Student: A tryptophan sits on one strand of the site we are studying, on a YugN-like family protein from Paenibacillus.

The target sequence is: MIIENTGLNGMTSDLGHLDESADKLGFVRWQWEYTRATYDLKLEDKSNNEVYFVRFNTRAIEGKLESSSAILSIESVYLGRGTFPHGLDYESQVPQQILSIATQRLEQLRKLLA

The starting minibinder is: MTKEELKKDFKNKLYEIGIKYLDYTKEEAEELTDEFAEAFVKVLGGTEKYIDNFIKSSFRKLELYGDKKSDEAKKAFEDYRKELKEKIKKYLQ

How does the binder meet that tryptophan?

Tutor: Its F36, on helix 2, and K61, on helix 3, both rest against it, at target position W30. Helix 2 also covers the target's F84, P85 and H86, while helix 3 reaches from the target's Y34 to its F53. All structures and binding effects here are computed, so experiments could tell a different story.

Student: Call the best design so far the reference. What does the first trial, E28R+F54L, do to the starting binder?

Tutor: E28 in helix 2 lies against target F84, and F54 in helix 3 against target Q31. The pair is predicted to be neutral. R28 keeps the F84 contact, suggesting that charge matters little there, while L54 only grazes target W30 and Q31. The reference stays.

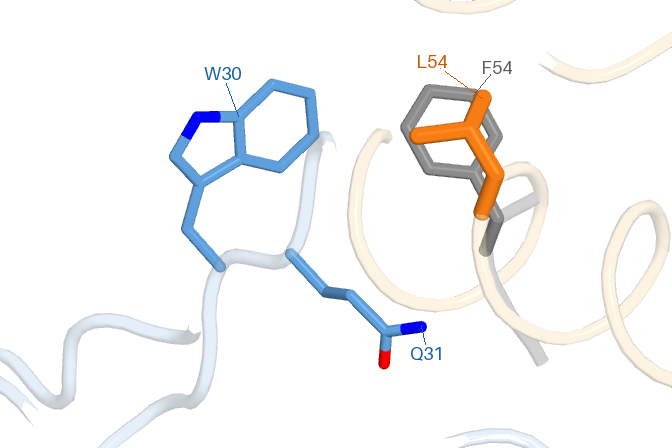
Binder F54L beside target W30 and Q31, with the old side chain gray, the new one orange and target residues blue. These views use one predicted model apiece and draw its polar contacts as dashes; the text goes by what most predictions agree on, which may be fewer bonds.

Student: What about L32M+Y50E+Y65F?

Tutor: L32 touches target F84 and P85. Y50 lies across target Q31, Y34, L65 and E66, bonding to the E33 backbone, and binder Y65 hydrogen-bonds to target D40 amid F53, P85 and H86. Predicted affinity is about unchanged. Both tyrosine bonds vanish, but M32 adds target H86 and binder T47 bonds to target E66, which may compensate. Nothing is kept.

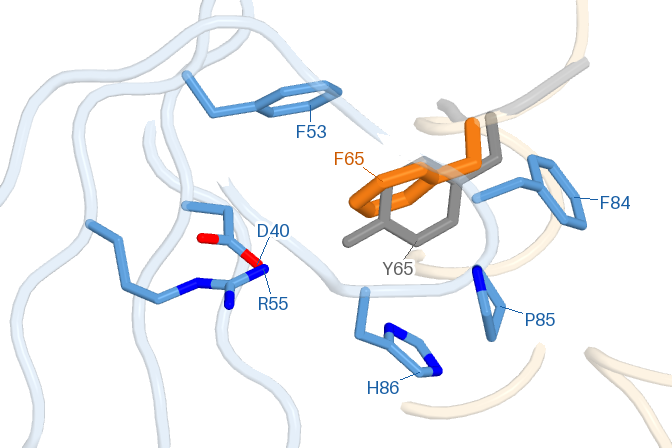
Binder Y65F with target D40, F53 and H86.

Student: How does E35R+F36W+Y65R fare?

Tutor: E35 hydrogen-bonds to target H86, F36 leans on target W30, and Y65 sits by target F53. This trial comes out behind in the prediction. No reliable binding arrangement emerges, so there are no contacts to explain why.

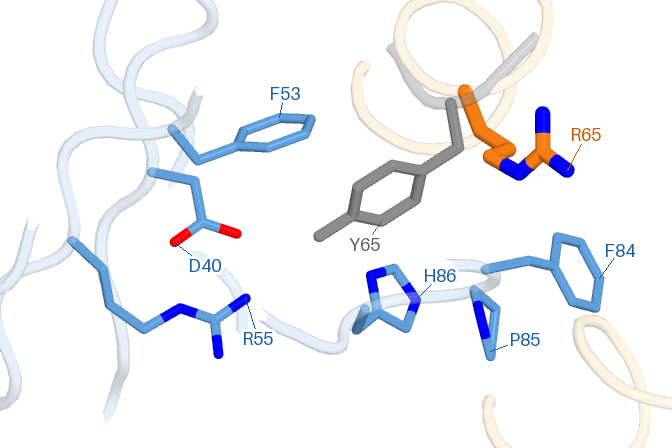
Binder Y65R with target D40, F53, R55 and H86.

Student: And K61N+Y65W, both in helix 3?

Tutor: K61 touches target V28 and W30 and pairs with D40, but lies near the target's positive R55. Y65 also bonds to D40. The mutations are expected to enhance affinity, and both enter the reference. N61 hydrogen-bonds to the target's R29 backbone and still touches W30, while W65 spreads over target F53, G82, F84 and H86. A broader ring and relief from charge repulsion may outweigh the lost D40 bonds, though neither mutation is tested alone.

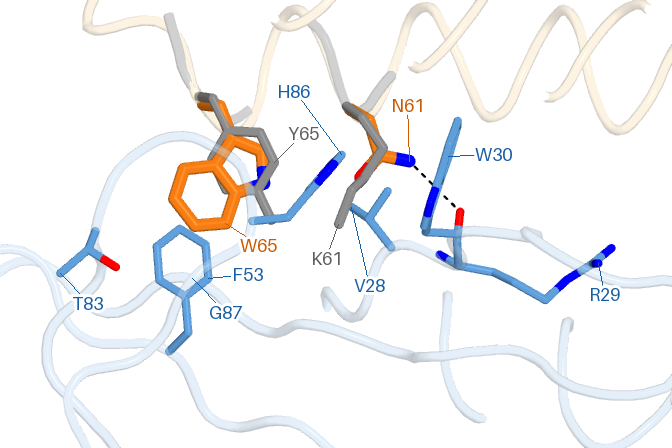
Binder Y65W+K61N with target R29, W30, F53 and H86.

Student: What happens with E35D+L64F?

Tutor: E35 bonds to target H86, and L64, in helix 3, nestles among target V28, K42 and F53. The variant is predicted to bind more weakly. D35 keeps its bond and F64 adds target D40, but binder W65 loses target F84, and binder G66 loses its backbone bond to target K42. The bulkier ring may displace its neighbours.

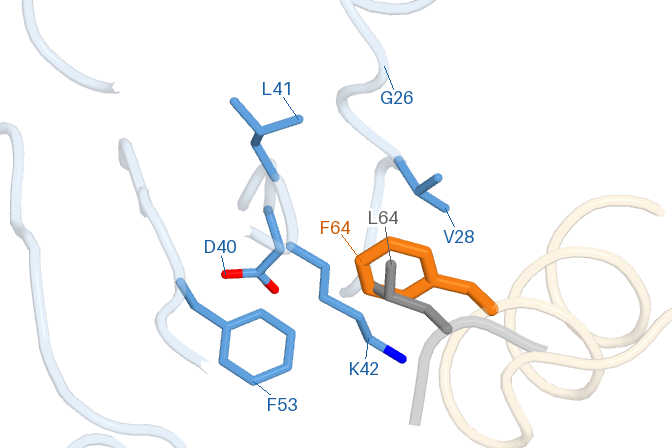
Binder L64F among target V28, D40, K42 and F53.

Student: What does E35P+R60Q+L64M do?

Tutor: Besides those same two residues, it replaces R60, which touches target V28 and forms a salt bridge with target D23. The combination is predicted to be deleterious. M64 keeps leucine's partners, but Q60 loses the bridge and P35 has no lasting contact. Those losses could explain it, as could proline's tendency to disrupt a helix.

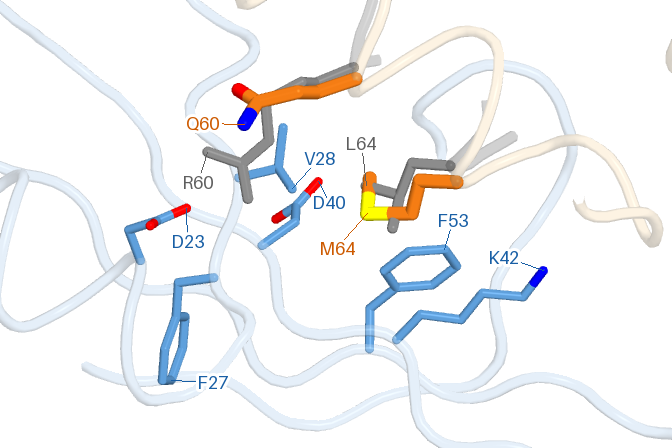
Binder L64M+R60Q with target D23, V28, K42 and F53.

Student: How about N53H+S57A+R60W, along helix 3?

Tutor: N53 has no stable partner, S57 bonds to the target's R29 backbone, and R60 pairs with target D23. This set is expected to reduce affinity. H53 gains a hydrogen bond to R29, but binder positions 57 and 61 lose theirs, and W60 cannot form the salt bridge. The polar contacts surrendered probably outweigh the gains.

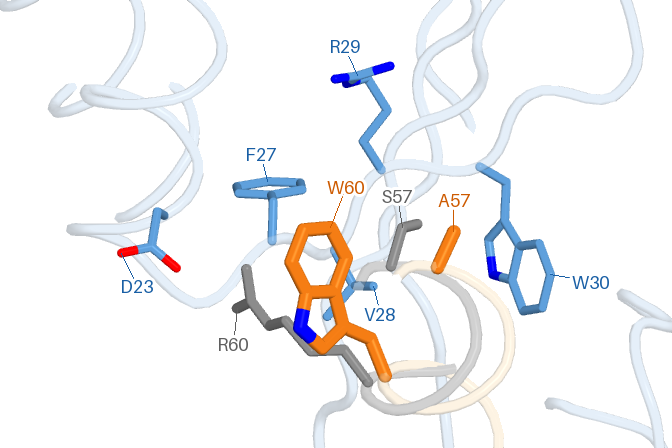
Binder R60W+S57A with target D23, V28, R29 and W30.

Student: And Y50M+L64F?

Tutor: Y50 now hydrogen-bonds to target Q31 while covering Y34, L65 and E66, and binder L64 sits against target V28, K42 and F53. In the prediction, the pair comes out behind. M50 loses Q31, and F64 again reaches target D40 as binder G66 loses its bond to K42. That repetition hints that phenylalanine fits poorly, although either mutation could be responsible.

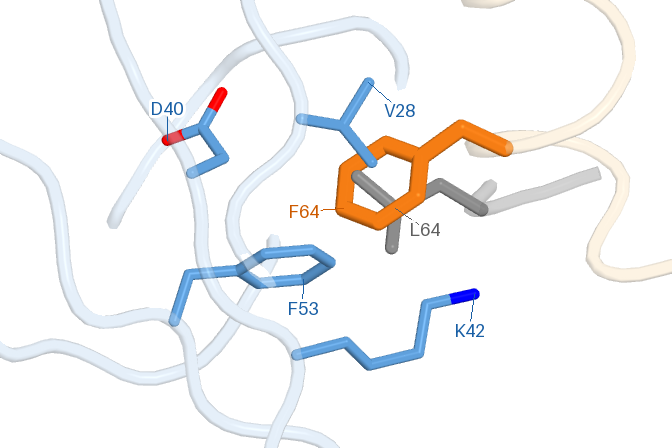
Binder L64F beside target V28, D40, K42 and F53.

Student: What comes of E28I+E31A+V43R, in helix 2?

Tutor: E28 rests on target F84, E31 skims target F84 and P85, and V43 brushes target Y34. Weaker binding is predicted. R43 bonds to the backbone of target Q31 and W32, and I28 and A31 both touch F84, but binder Y24, L32 and W65 all lose that ring. Disturbed packing around F84 may be the cost.

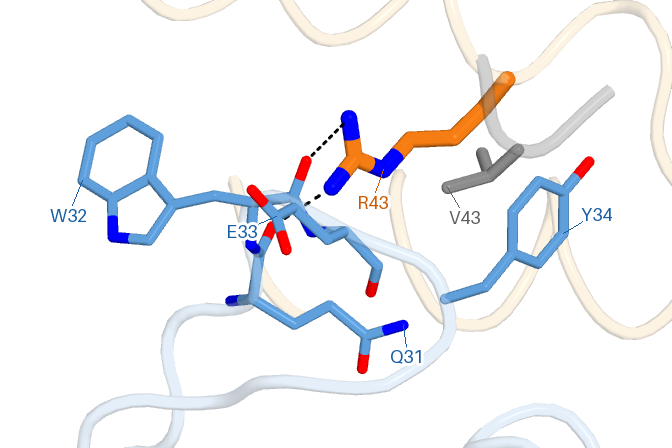
Binder V43R with target Q31, W32, E33 and Y34.

Student: What about E28D alone?

Tutor: It shortens the side chain lying on target F84, and is predicted to be neutral. D28 still touches the ring, so the extra length seems unnecessary. The reference keeps E28.

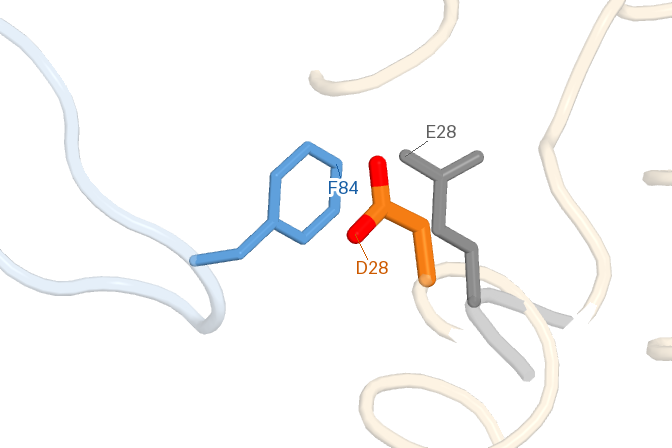
Binder E28D beside target F84.

Student: And N53D alone?

Tutor: N53 makes no persistent contact with the target. The mutation is predicted to be beneficial and joins K61N+Y65W in the reference. D53 only brushes target R29 and Q31, while binder V43 and T47 gain backbone bonds to target Y34 and E66, respectively. Attraction to the positive R29 is a plausible reason, since charges interact without close packing.

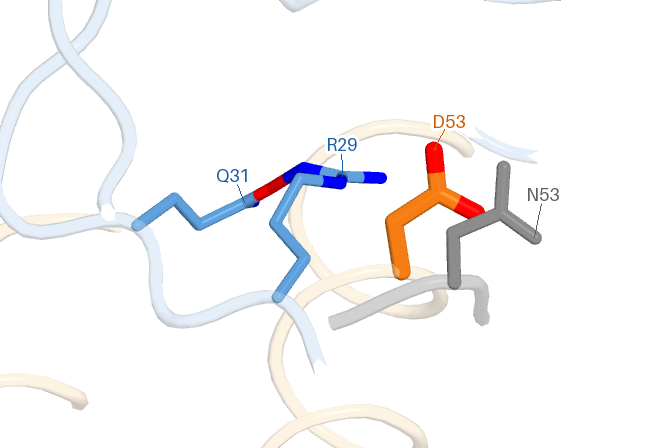
Binder N53D near target R29 and Q31.

Student: How does L32F+R60W compare?

Tutor: L32 touches target F84, and R60 holds target D23 and V28. The design comes out far behind in the prediction. F32 adds target H86, but W60 gives up the salt bridge and scarcely reaches V28, and binder F54 loses target W30. The missing bridge is a likely contributor, though crowding by F32 is also possible.

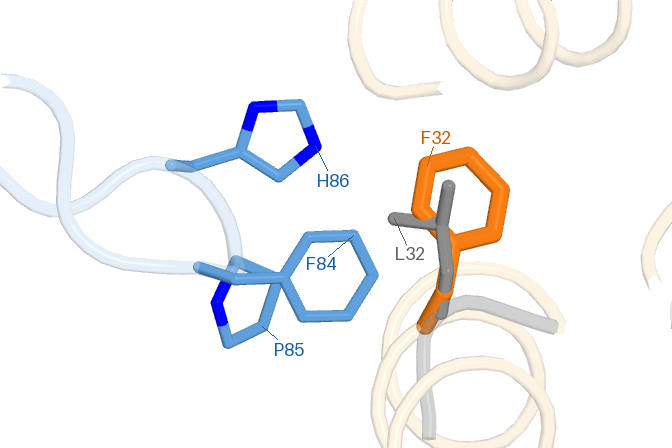
Binder L32F with target F84, P85 and H86.

Student: What is expected of E35D+T47Y?

Tutor: E35 lies against target H86, and T47, in the loop before helix 3, makes a backbone hydrogen bond with target E66. Together the mutations are expected to reduce affinity. Y47 touches E66 without that bond, and the shorter D35 only skims target P85 and H86. Both attachments appear to loosen.

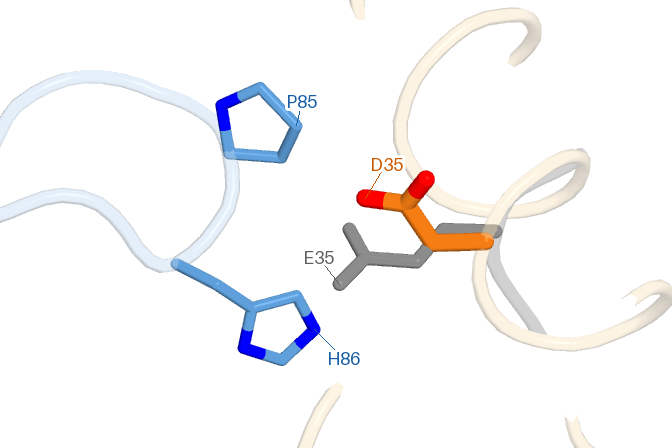
Binder E35D near target P85 and H86.

Student: And E35Q+L64H?

Tutor: E35 meets target H86, while L64 occupies the patch formed by target V28, K42 and F53. This variant is predicted to bind much more weakly. H64 keeps those partners and even adds a bond to the K42 backbone, but Q35 makes only glancing contacts and binder T47 loses its bond to target E66. A polar ring may be a poor substitute for leucine against such greasy side chains.

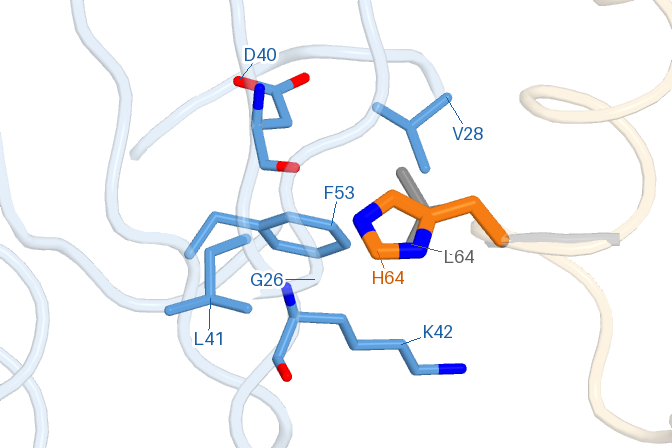
Binder L64H among target V28, L41, K42 and F53.

Student: What does E35A+F36L+R60K give?

Tutor: E35 and F36 both touch target H86, F36 also meets target W30, and R60 engages target D23 and V28. The trio is predicted to be deleterious. K60 preserves the salt bridge but loses V28, L36 retains only W30, and A35 hardly reaches H86. The smaller side chains probably cover the target less well.

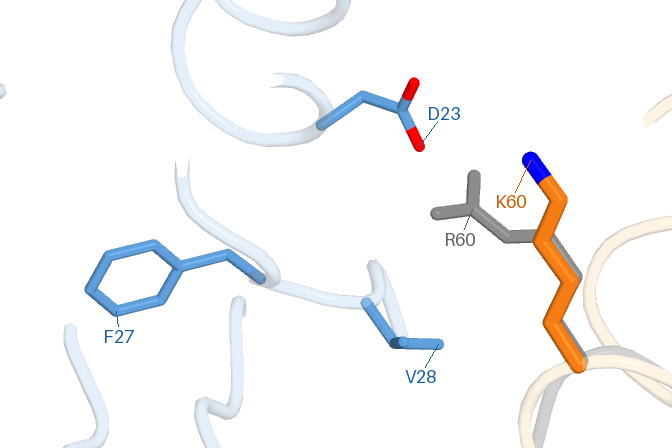
Binder R60K with target D23, F27 and V28.

Student: What about A39N?

Tutor: A39, in helix 2, sets its methyl group against target W30. The mutation comes out behind in the prediction. N39 touches target W32 instead, binder F54 loses W30, binder E35 loses target H86, and binder N61 loses its bond to target R29. A larger, polar residue here seems to unsettle the surrounding interface.

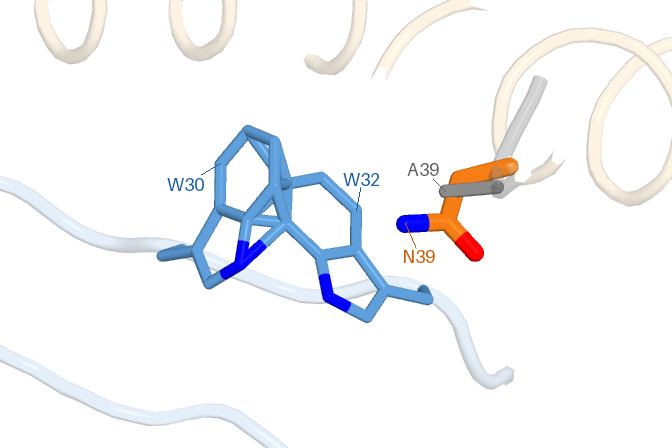
Binder A39N beside target W30 and W32.

Student: How does E31H+F54M+S57N turn out?

Tutor: E31 touches target P85, F54 rests on target W30, and S57 bonds to the target's R29 backbone. The design is predicted to bind far more tightly and becomes the reference. H31 lies on target F84, M54 spans target W30, Q31 and W32, and N57 hydrogen-bonds to Q31. Flexible methionine may follow this surface better than a rigid ring, but the credit cannot be divided among the three.

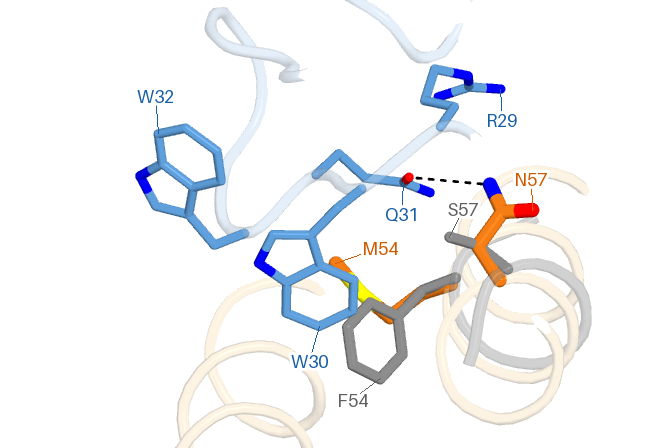
Binder F54M+S57N with target R29, W30, Q31 and W32.

Student: And E28N+L32K+D53G?

Tutor: E28 covers target F84 and P85, L32 meets target P85 and H86, and D53 lies near target R29. The set is expected to reduce affinity sharply. N28 keeps only F84, and K32 touches F84 and bonds to the P85 backbone, while binder E27 and H31 lose F84. G53 has no lasting contact. Placing a charge on a nonpolar patch, removing the acid near R29 and loosening a helix with glycine could each contribute.

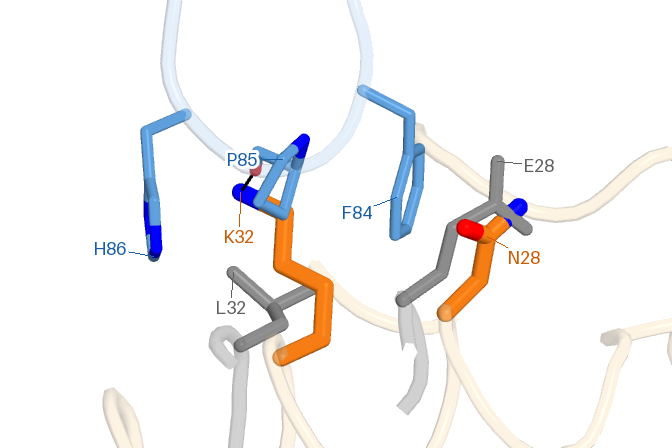
Binder L32K+E28N with target F84, P85 and H86.

Student: Which design is best overall?

Tutor: The one carrying E31H+N53D+F54M+S57N+K61N+Y65W. It comes out far ahead of the start in the prediction, with a confidently modelled interface.

Its sequence is: MTKEELKKDFKNKLYEIGIKYLDYTKEEAEHLTDEFAEAFVKVLGGTEKYIDDMIKNSFRNLELWGDKKSDEAKKAFEDYRKELKEKIKKYLQ

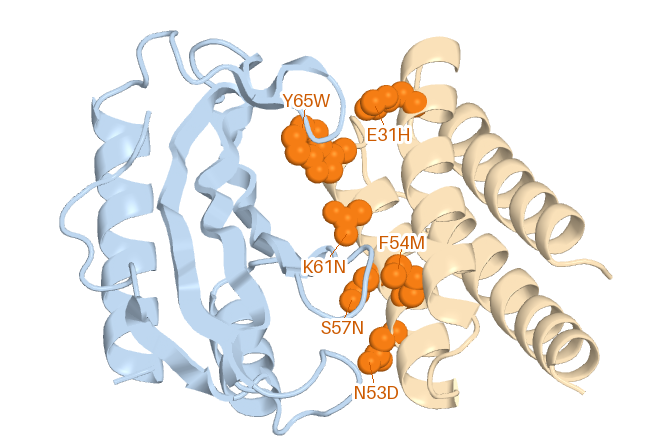
The whole final complex, with the target pale blue, the binder pale orange and side chains that differ from the start as orange spheres.

Student: So what does this target want from a binder?

Tutor: The predictions favor close, nonpolar packing around target W30, supplied by binder F36, a small A39 and a flexible M54. They favor a broad aromatic at binder position 65, against target F53 and the stretch from F84 to H86, which binder H31 and L32 help cover. Leucine at 64 suits target V28, K42 and F53, while binder Y50 covers target Y34.

Around that core, they favor an acid at binder position 53 near target R29, arginine at 60 for target D23 and V28, glutamate at 35 for target H86, and asparagines at 57 and 61 for target Q31 and the R29 backbone. Binder position 28 appears fairly tolerant.

They argue against asparagine at 39 and, less directly, against rings at 64, tryptophan at 60, lysine at 32 and replacing E35. Only N53D, A39N and E28D are tested alone, so the other preferences are inferences from combined mutations.